Researcher: The target is the cell division protein SepF: MAIKDFVGKMKGNEDEYMELEGEEAQVDKRMLVEVERLDNYADSDRLQRKVREGNILLVKIRDLKAKDMEELKRSVEKLRKTCLAINGDIAGLGEDWLVLTPSTAMVHREQAS

The starting binder is an antibody Fv: VH: EVQLQESGPSLVKPSQTLSLTCSVTGDSVTNDIWSWIRKFPGNKLEYMGYILPTGGAVYHPSLKSRISITRDTSKNQYYLQLNSVTTEDTATYYCASDDLDVWGAGTTVTVSS VL: DIVLTQSPATLSVTPGDSVSLSCRASQSVLIFLHWYQQKSHESPRLLIKYATQRDSGIPSRFSGSGSGTDFTLSINSVETEDFGMYFCQQSLGTLSTFGGGTKLEIK

Co-folded model of the target and the binder:
């Protein structure tokens, strides 16, 4: 049984306890890396929620880039502002992927000479 | 139509605090992200930081210990304060809109004894 | 920080020449790279936004290309008013950064 959510079910549940495993206290609740798509502006709302949940997102943008550059710009700018507000990070990966991280992770950057 | 105008001293002595004002017309200072950028002798540009609609600010890491960006919503202005200046802070200082399509005229500040 | 490296540092040309200016990013910025011109004693002026889109009022002799990490500003048939500094700027990272600039000067 996975022990992972110390908050969402604790109120009023005296007969149901989440045992701490590993190291989360000792149980390590691993951060998820989710593979997602950004195909339209409305997808940005879903992606915002997911990065706020504390997971890393790898977001494919290829199809939207090819179809509607203005919608891509608006969507990425909204996601950038989300990452800013939560003290997360945002970066490109190649030409077709966007990386979003929560505050607990960052994209490593080599210092250029 | 948004217009930005910097104001402040043209000469500051080493170890003093540089204080600049950006007056915003044509939009509210609370409606956007507003930036400070400087250009050094030798034509290098540095993005110093910005202020969010919430009033929070984000700073270049090399300046974080001595920079402050604040605003006054009743005057529709935002401000740059740079503490403990040295001659290396001699530059032309610009305020600018979030997407850097609107810039102030710039104000040149010399740090010299 | 995302570092933008511009080359060459100086480009000496005769009016009428066609030129290309390079900007290389230390990490992919996708299409979120912009080009500015700055003449002496003026504020920077936006030329190209989102790698390829000319800003309003920018002459068609200016064009941009590239995506990801490698970007080019091209000027077909340089005119005398084109001499000055050119900067690239990335807007994808949470902190925007500028390239070191290319000076376009008359030969």
């Amino acid at each position: 049984m996975a022990i992972k959510d110390f908050v969402g079910k604790m109120k009023g549940n005296e007969d149901e306890y989440m045992e701490l495993e590993g190291e989360e206290a000792q149980v390590d609740k691993r951060m998820l890396v989710e593979v997602e798509r950004l195909d339209n502006y409305a997808d940005s709302d879903r992606l915002q929620r997911k990065v706020r949940e504390g997971n890393i997102l790898l977001v494919k943008i290829r199809d939207l880039k090819a179809k509607d550059m203005e919608e891509l710009k608006r969507s990425v700018e909204k996601l950038r502002k989300t990452c800013l507000a939560i003290n997360g990070d945002i970066a490109g990966l190649g030409e077709d992927w966007l990386v979003l991280t929560p505050s607990t992770a960052m994209v490593h950057r080599e210092q250029a000479s | 139509e948004v217009q930005l105008q910097e104001s402040g001293p043209s000469l500051v002595k080493p170890s003093q605090t540089l204080s600049l004002t950006c007056s915003v017309t044509g939009d509210s200072v609370t409606n956007d992200i507003w930036s400070w950028i400087r250009k050094f002798p030798g034509n290098k540009l540095e993005y110093m930081g910005y202020i969010l609609p919430t009033g929070g600010a984000v700073y270049h890491p090399s300046l974080k210990s001595r920079i402050s960006i604040t605003r006054d919503t009743s005057k529709n202005q935002y401000y740059l304060q740079l503490n403990s200046v040295t001659t290396e802070d001699t530059a032309t200082y610009y305020c600018a809109s979030d997407d850097l399509d609107v810039w102030g005229a710039g104000t040149t500040v010399t740090v010299s004894s | 920080d995302i570092v933008l490296t511009q080359s060459p540092a100086t480009l000496s040309v005769t009016p009428g020449d066609s030129v290309s200016l390079s900007c290389r990013a230390s990490q992919s910025v996708l299409i979120f790279l912009h080009w500015y011109q700055q003449k002496s004693h003026e504020s920077p002026r936006l030329l190209i936004k989102y790698a390829t889109q000319r800003d309003s009022g920018i002459p068609s002799r200016f064009s941009g290309s590239g995506s990801g990490t490698d970007f080019t500003l091209s000027i077909n048939s340089v005119e005398t008013e084109d001499f000055g500094m050119y900067f690239c700027q990335q807007s994808l990272g949470t902190l925007s950064t500028f390239g070191g600039g290319t000076k376009l000067e008359i030969k």

Where does it sit?

Modeller: Mostly its light chain (LC) meets a helical surface spanning M69 to L84, a strand from I90 to L93, and the loop around R109. The heavy chain (HC) touches L84. Binder residues carry HC or LC, numbered sequentially along each chain; unlabelled residues are the target's. All structures and effects of replacements here are computed, not measured.

Researcher: What about LC Y to F at position 50, with LC L to W at position 92?

Modeller: This candidate is predicted to be severely damaging. Originally, LC Y50 in CDR2 rests against K73, while LC L92 in CDR3 nestles against I90, A91 and L98. No reliable pose emerges. Tryptophan may be too bulky, but neither replacement is isolated.

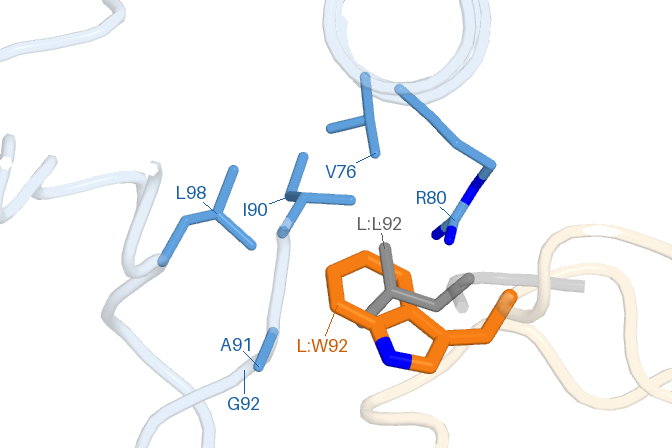
LC L to W at position 92 near I90, A91 and L98, with old side chains gray, new ones orange and target residues blue. Only one of the repeated predictions is pictured each time, with dashes for its possible hydrogen bonds; the discussion ignores those that don't recur across predictions.

Researcher: HC D to R at position 98, with LC S to T at position 28?

Modeller: Heavy damage is predicted. HC R98 in CDR3 brings positive charge near K81. In CDR1, LC T28 still touches G92 but loses serine's hydrogen bonds to the G92 and G94 backbone. Repulsion and crowding could both contribute.

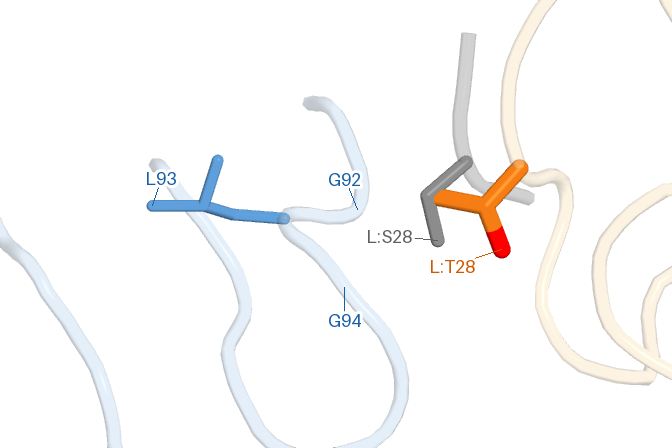
LC S to T at position 28, beside G92, L93 and G94.

Researcher: LC L to I at position 30, and LC I to F at position 31?

Modeller: These are predicted to be tolerated, with no real change, so the start remains the running best. In CDR1, LC I30 keeps I61 and G92 but drops E95 and L98, while LC F31 reaches beyond M69 to K65, L72 and K73. Gains may offset losses.

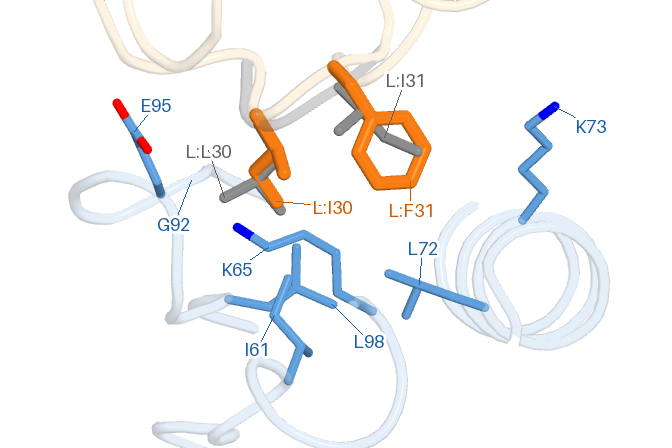
LC L to I at position 30 and I to F at position 31, near I61, K65 and L72.

Researcher: LC F to E at position 32, plus LC G to N at position 93?

Modeller: The pair is predicted to be very damaging. LC F32 in CDR1 originally covers K73 and V76, and the LC G93 backbone in CDR3 hydrogen-bonds to R80. The candidate has no dependable placement; charge beside greasy V76 is one possible cause.

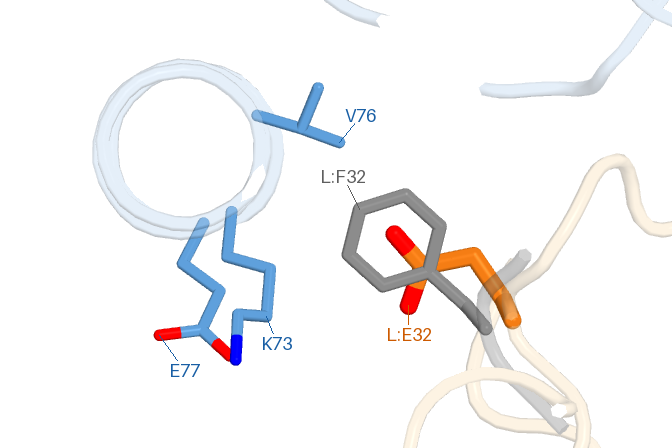
LC F to E at position 32, overlaid on the earlier pose near K73, V76 and E77.

Researcher: HC Y to F at position 50, and LC T to E at position 94?

Modeller: The prediction is plainly damaging. Both residues, in HC CDR2 and LC CDR3, still touch L84, and LC E94 adds a backbone hydrogen bond to R80. These contacts don't explain the decline.

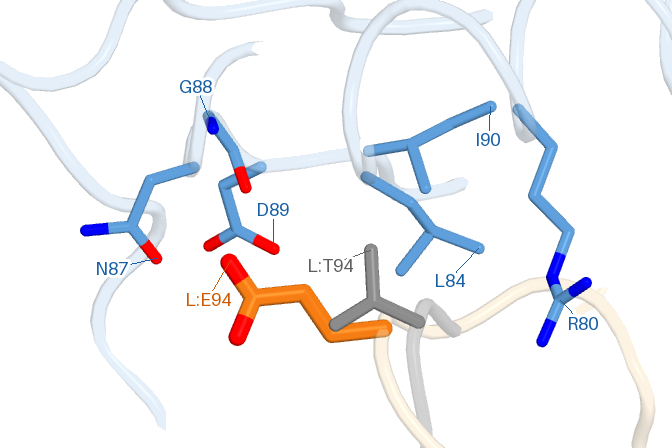
LC T to E at position 94, near R80, L84 and D89.

Researcher: LC S to V at position 28, with LC S to E at position 96?

Modeller: That is predicted to be highly damaging. LC E96 in CDR3 forms a salt bridge with R80, which serine only grazed, but LC V28 loses the hydrogen bonds and nearly all contact with G92 and G94. As with threonine, a branched side chain may fit badly there.

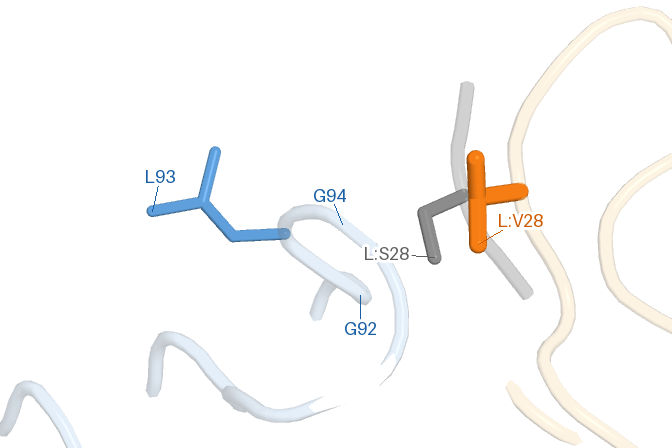
LC S to V at position 28, beside G92, L93 and G94.

Researcher: LC Q to R at position 27, and LC Y to D at position 50?

Modeller: A strongly damaging effect is predicted. LC D50 gains a salt bridge to K73. In CDR1, LC R27 keeps glutamine's bond to the H108 backbone and touches V107, but abandons A91 and R109. Arginine plausibly makes a poor neighbour for positive R109.

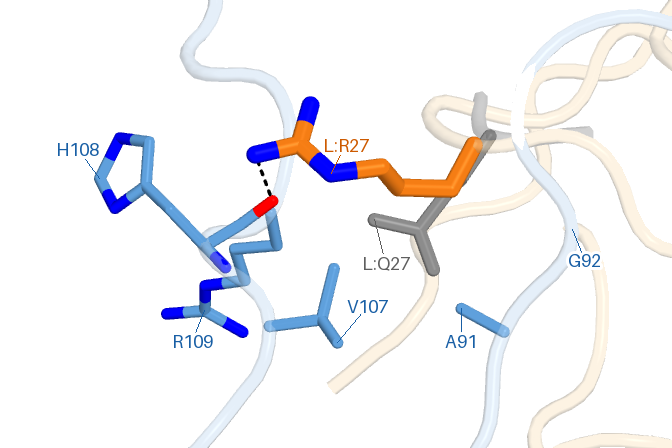
LC Q to R at position 27, near V107, H108 and R109.

Researcher: LC L to E at position 30, alone?

Modeller: It is predicted to be severely damaging. Leucine lies against I61, G92, E95 and L98; with glutamate, no trustworthy pose appears. An acid probably suits neither the hydrophobic neighbours nor negative E95.

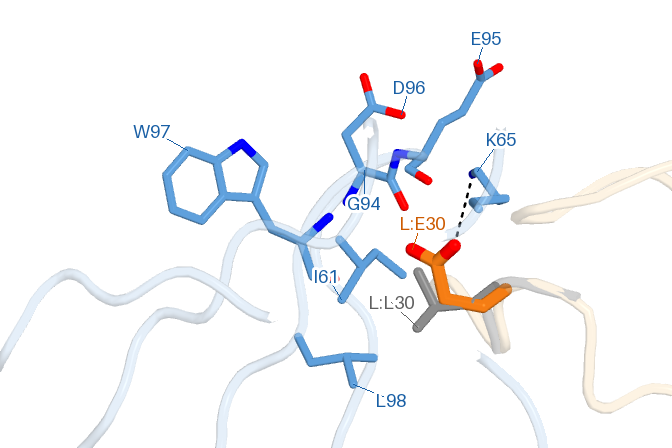
LC L to E at position 30, near I61, E95 and L98.

Researcher: LC G to W at position 93?

Modeller: This replacement is predicted to be clearly advantageous and gives the new running best. The backbone bond to R80 stays, and the rings lie against A91, V107 and R109, apparently covering surface that glycine leaves bare. Elsewhere, HC D32 gains a salt bridge to K81, and LC Q27 bonds to the E110 backbone.

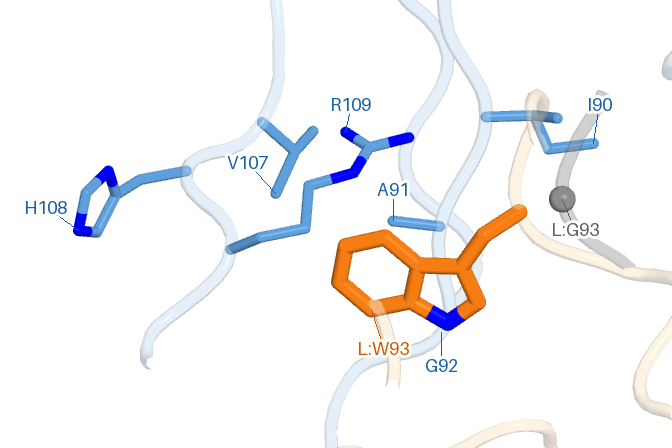
LC G to W at position 93, near A91, V107 and R109.

Researcher: From there, LC S to G at position 91, and LC W to A at position 93?

Modeller: Together they are predicted to be distinctly damaging. Both CDR3 positions keep their backbone bonds to R80, but alanine cannot reach A91, V107 or R109. That lost packing is the likelier cause.

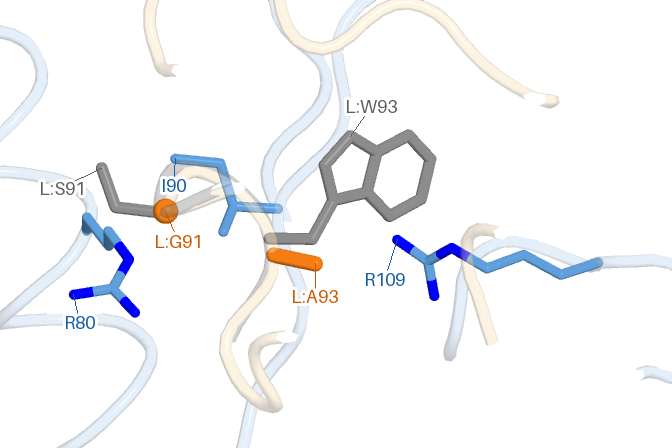
LC S to G at position 91 and W to A at position 93 near R80 and R109, with the old binder overlaid on the new pose.

Researcher: LC W to L at position 93?

Modeller: Here the prediction is severely damaging. Of tryptophan's partners, leucine retains only R109, losing even the backbone bond to R80. Hydrophobicity alone seems insufficient; the broad, flat shape probably matters.

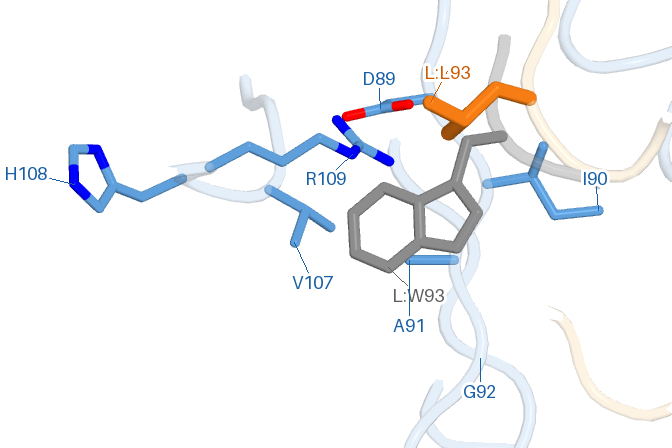
LC W to L at position 93, near A91, V107 and R109.

Researcher: LC L to F at position 92?

Modeller: Phenylalanine is predicted to be very damaging. Leucine's fit against I90, A91 and L98 gives way to no credible pose. Following the earlier tryptophan, this suggests the pocket accommodates rings poorly.

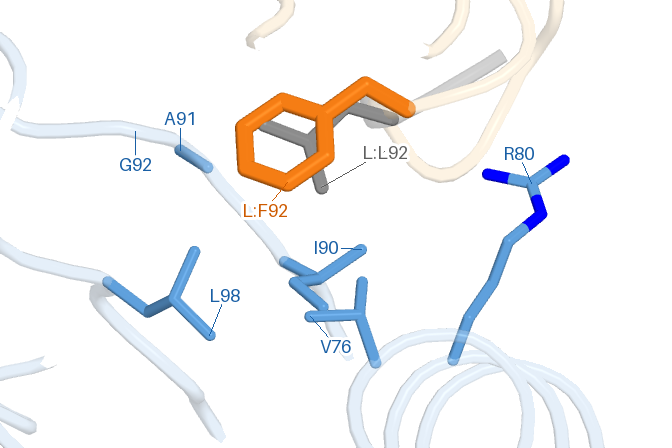
LC L to F at position 92, near I90, A91 and L98.

Researcher: LC S to R at position 91, with LC L to P at position 92?

Modeller: This candidate is predicted to be highly damaging. LC R91 pairs with E77 but sits near positive R80, losing serine's backbone bond to it. LC P92 holds R80 yet leaves I90, A91 and L98. Either change could outweigh the new salt bridge.

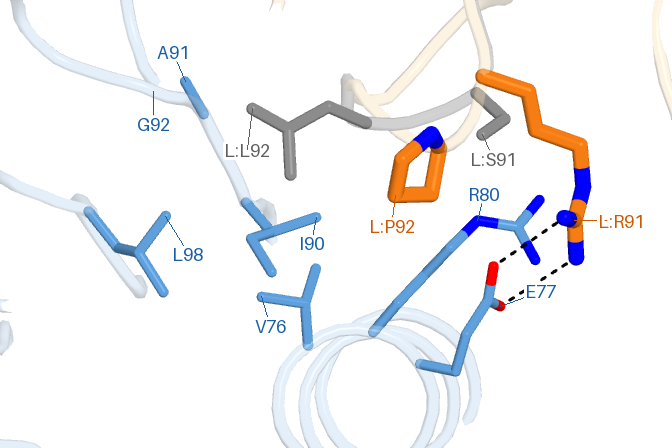
LC S to R at position 91 and L to P at position 92, near E77, R80 and I90.

Researcher: HC V to F at position 58, and LC Q to E at position 53?

Modeller: The combination is predicted to be plainly advantageous, and both replacements enter the running best. Each lies in its chain's CDR2. HC F58 leans on N87, which valine hardly reached. LC E53 turns a hydrogen bond with K73 into a salt bridge, despite negative E70 nearby. Either or both may help.

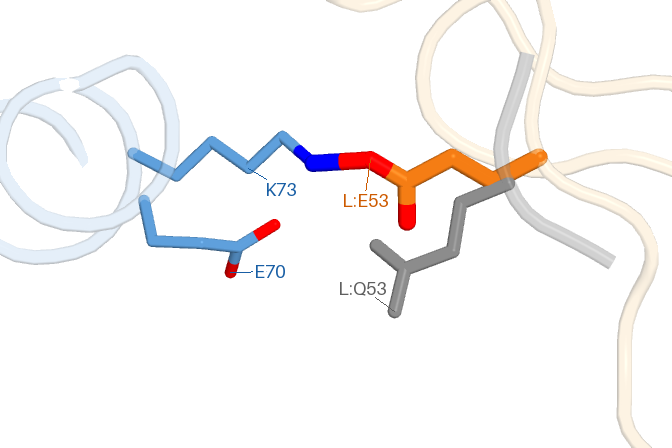
LC Q to E at position 53, near E70 and K73.

Researcher: LC E to D at position 53, with LC S to G at position 91?

Modeller: A clear advantage is predicted, so both are carried forward. The shorter acid still pairs with K73 near E70, and glycine keeps the backbone bond to R80. HC Y50 gains a hydrogen bond to the L84 backbone and LC Y50 meets E77, suggesting a subtle reseating that cannot be assigned to either replacement.

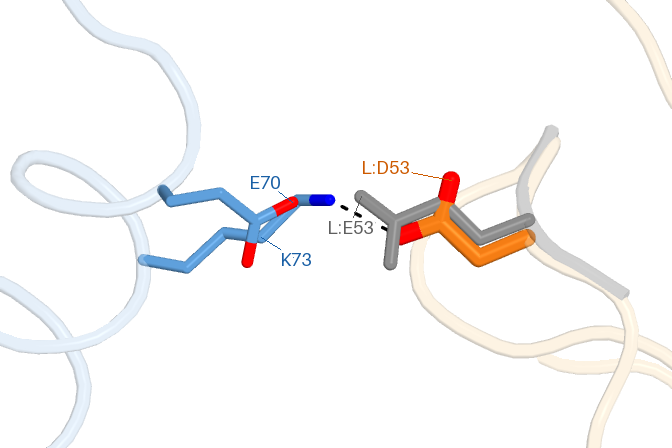
LC E to D at position 53 near E70 and K73, with the old binder overlaid on the new pose.

Researcher: LC I to P at position 31, and LC L to I at position 92?

Modeller: These are predicted to be severely damaging. LC P31 keeps M69 but loses K73. LC I92 touches V76 and L98, giving up I90, A91 and the bond to R80. Even leucine's isomer may fit poorly, though proline could share the blame.

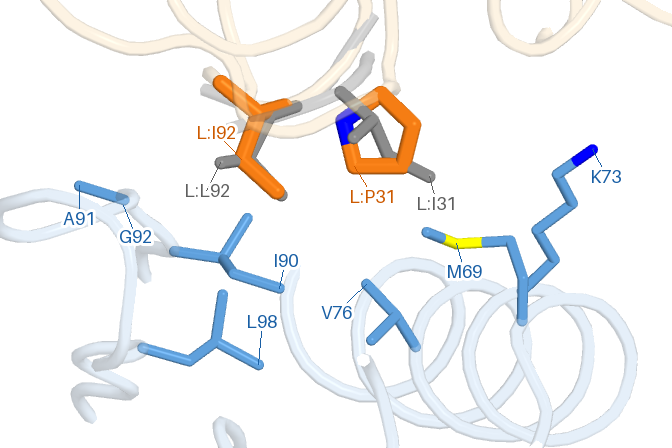
LC I to P at position 31 and L to I at position 92, near M69, V76 and L98.

Researcher: Which design is best overall?

Modeller: The one with HC F58 and LC D53, G91 and W93, predicted to be far better than the start, with a confidently modelled interface: VH: EVQLQESGPSLVKPSQTLSLTCSVTGDSVTNDIWSWIRKFPGNKLEYMGYILPTGGAFYHPSLKSRISITRDTSKNQYYLQLNSVTTEDTATYYCASDDLDVWGAGTTVTVSS VL: DIVLTQSPATLSVTPGDSVSLSCRASQSVLIFLHWYQQKSHESPRLLIKYATDRDSGIPSRFSGSGSGTDFTLSINSVETEDFGMYFCQQGLWTLSTFGGGTKLEIK

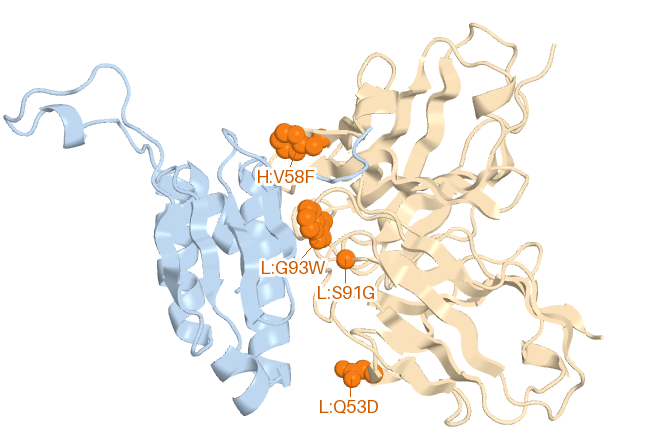
The final complex, target pale blue and binder pale orange, with side chains differing from the start as orange spheres.

Researcher: What does this target want from a binder?

Modeller: The predictions favor an LC CDR3 whose backbone hydrogen-bonds to R80, with leucine at LC 92 against I90, A91 and L98, and tryptophan at LC 93 across A91, V107 and R109. Single replacements support those choices and argue against an acid at LC 30, where an aliphatic side chain suits I61.

Paired replacements point more tentatively to glutamine at LC 27, serine at LC 28, and an aromatic at LC 32 over V76. Around the edge, they favor an acid at LC 53 facing K73, glycine at LC 91, and phenylalanine at HC 58 beside N87.

Avoid rings at LC 92, branching at LC 28, positive charge beside R80, K81 or R109, and salt bridges bought at the expense of close packing and backbone hydrogen bonds.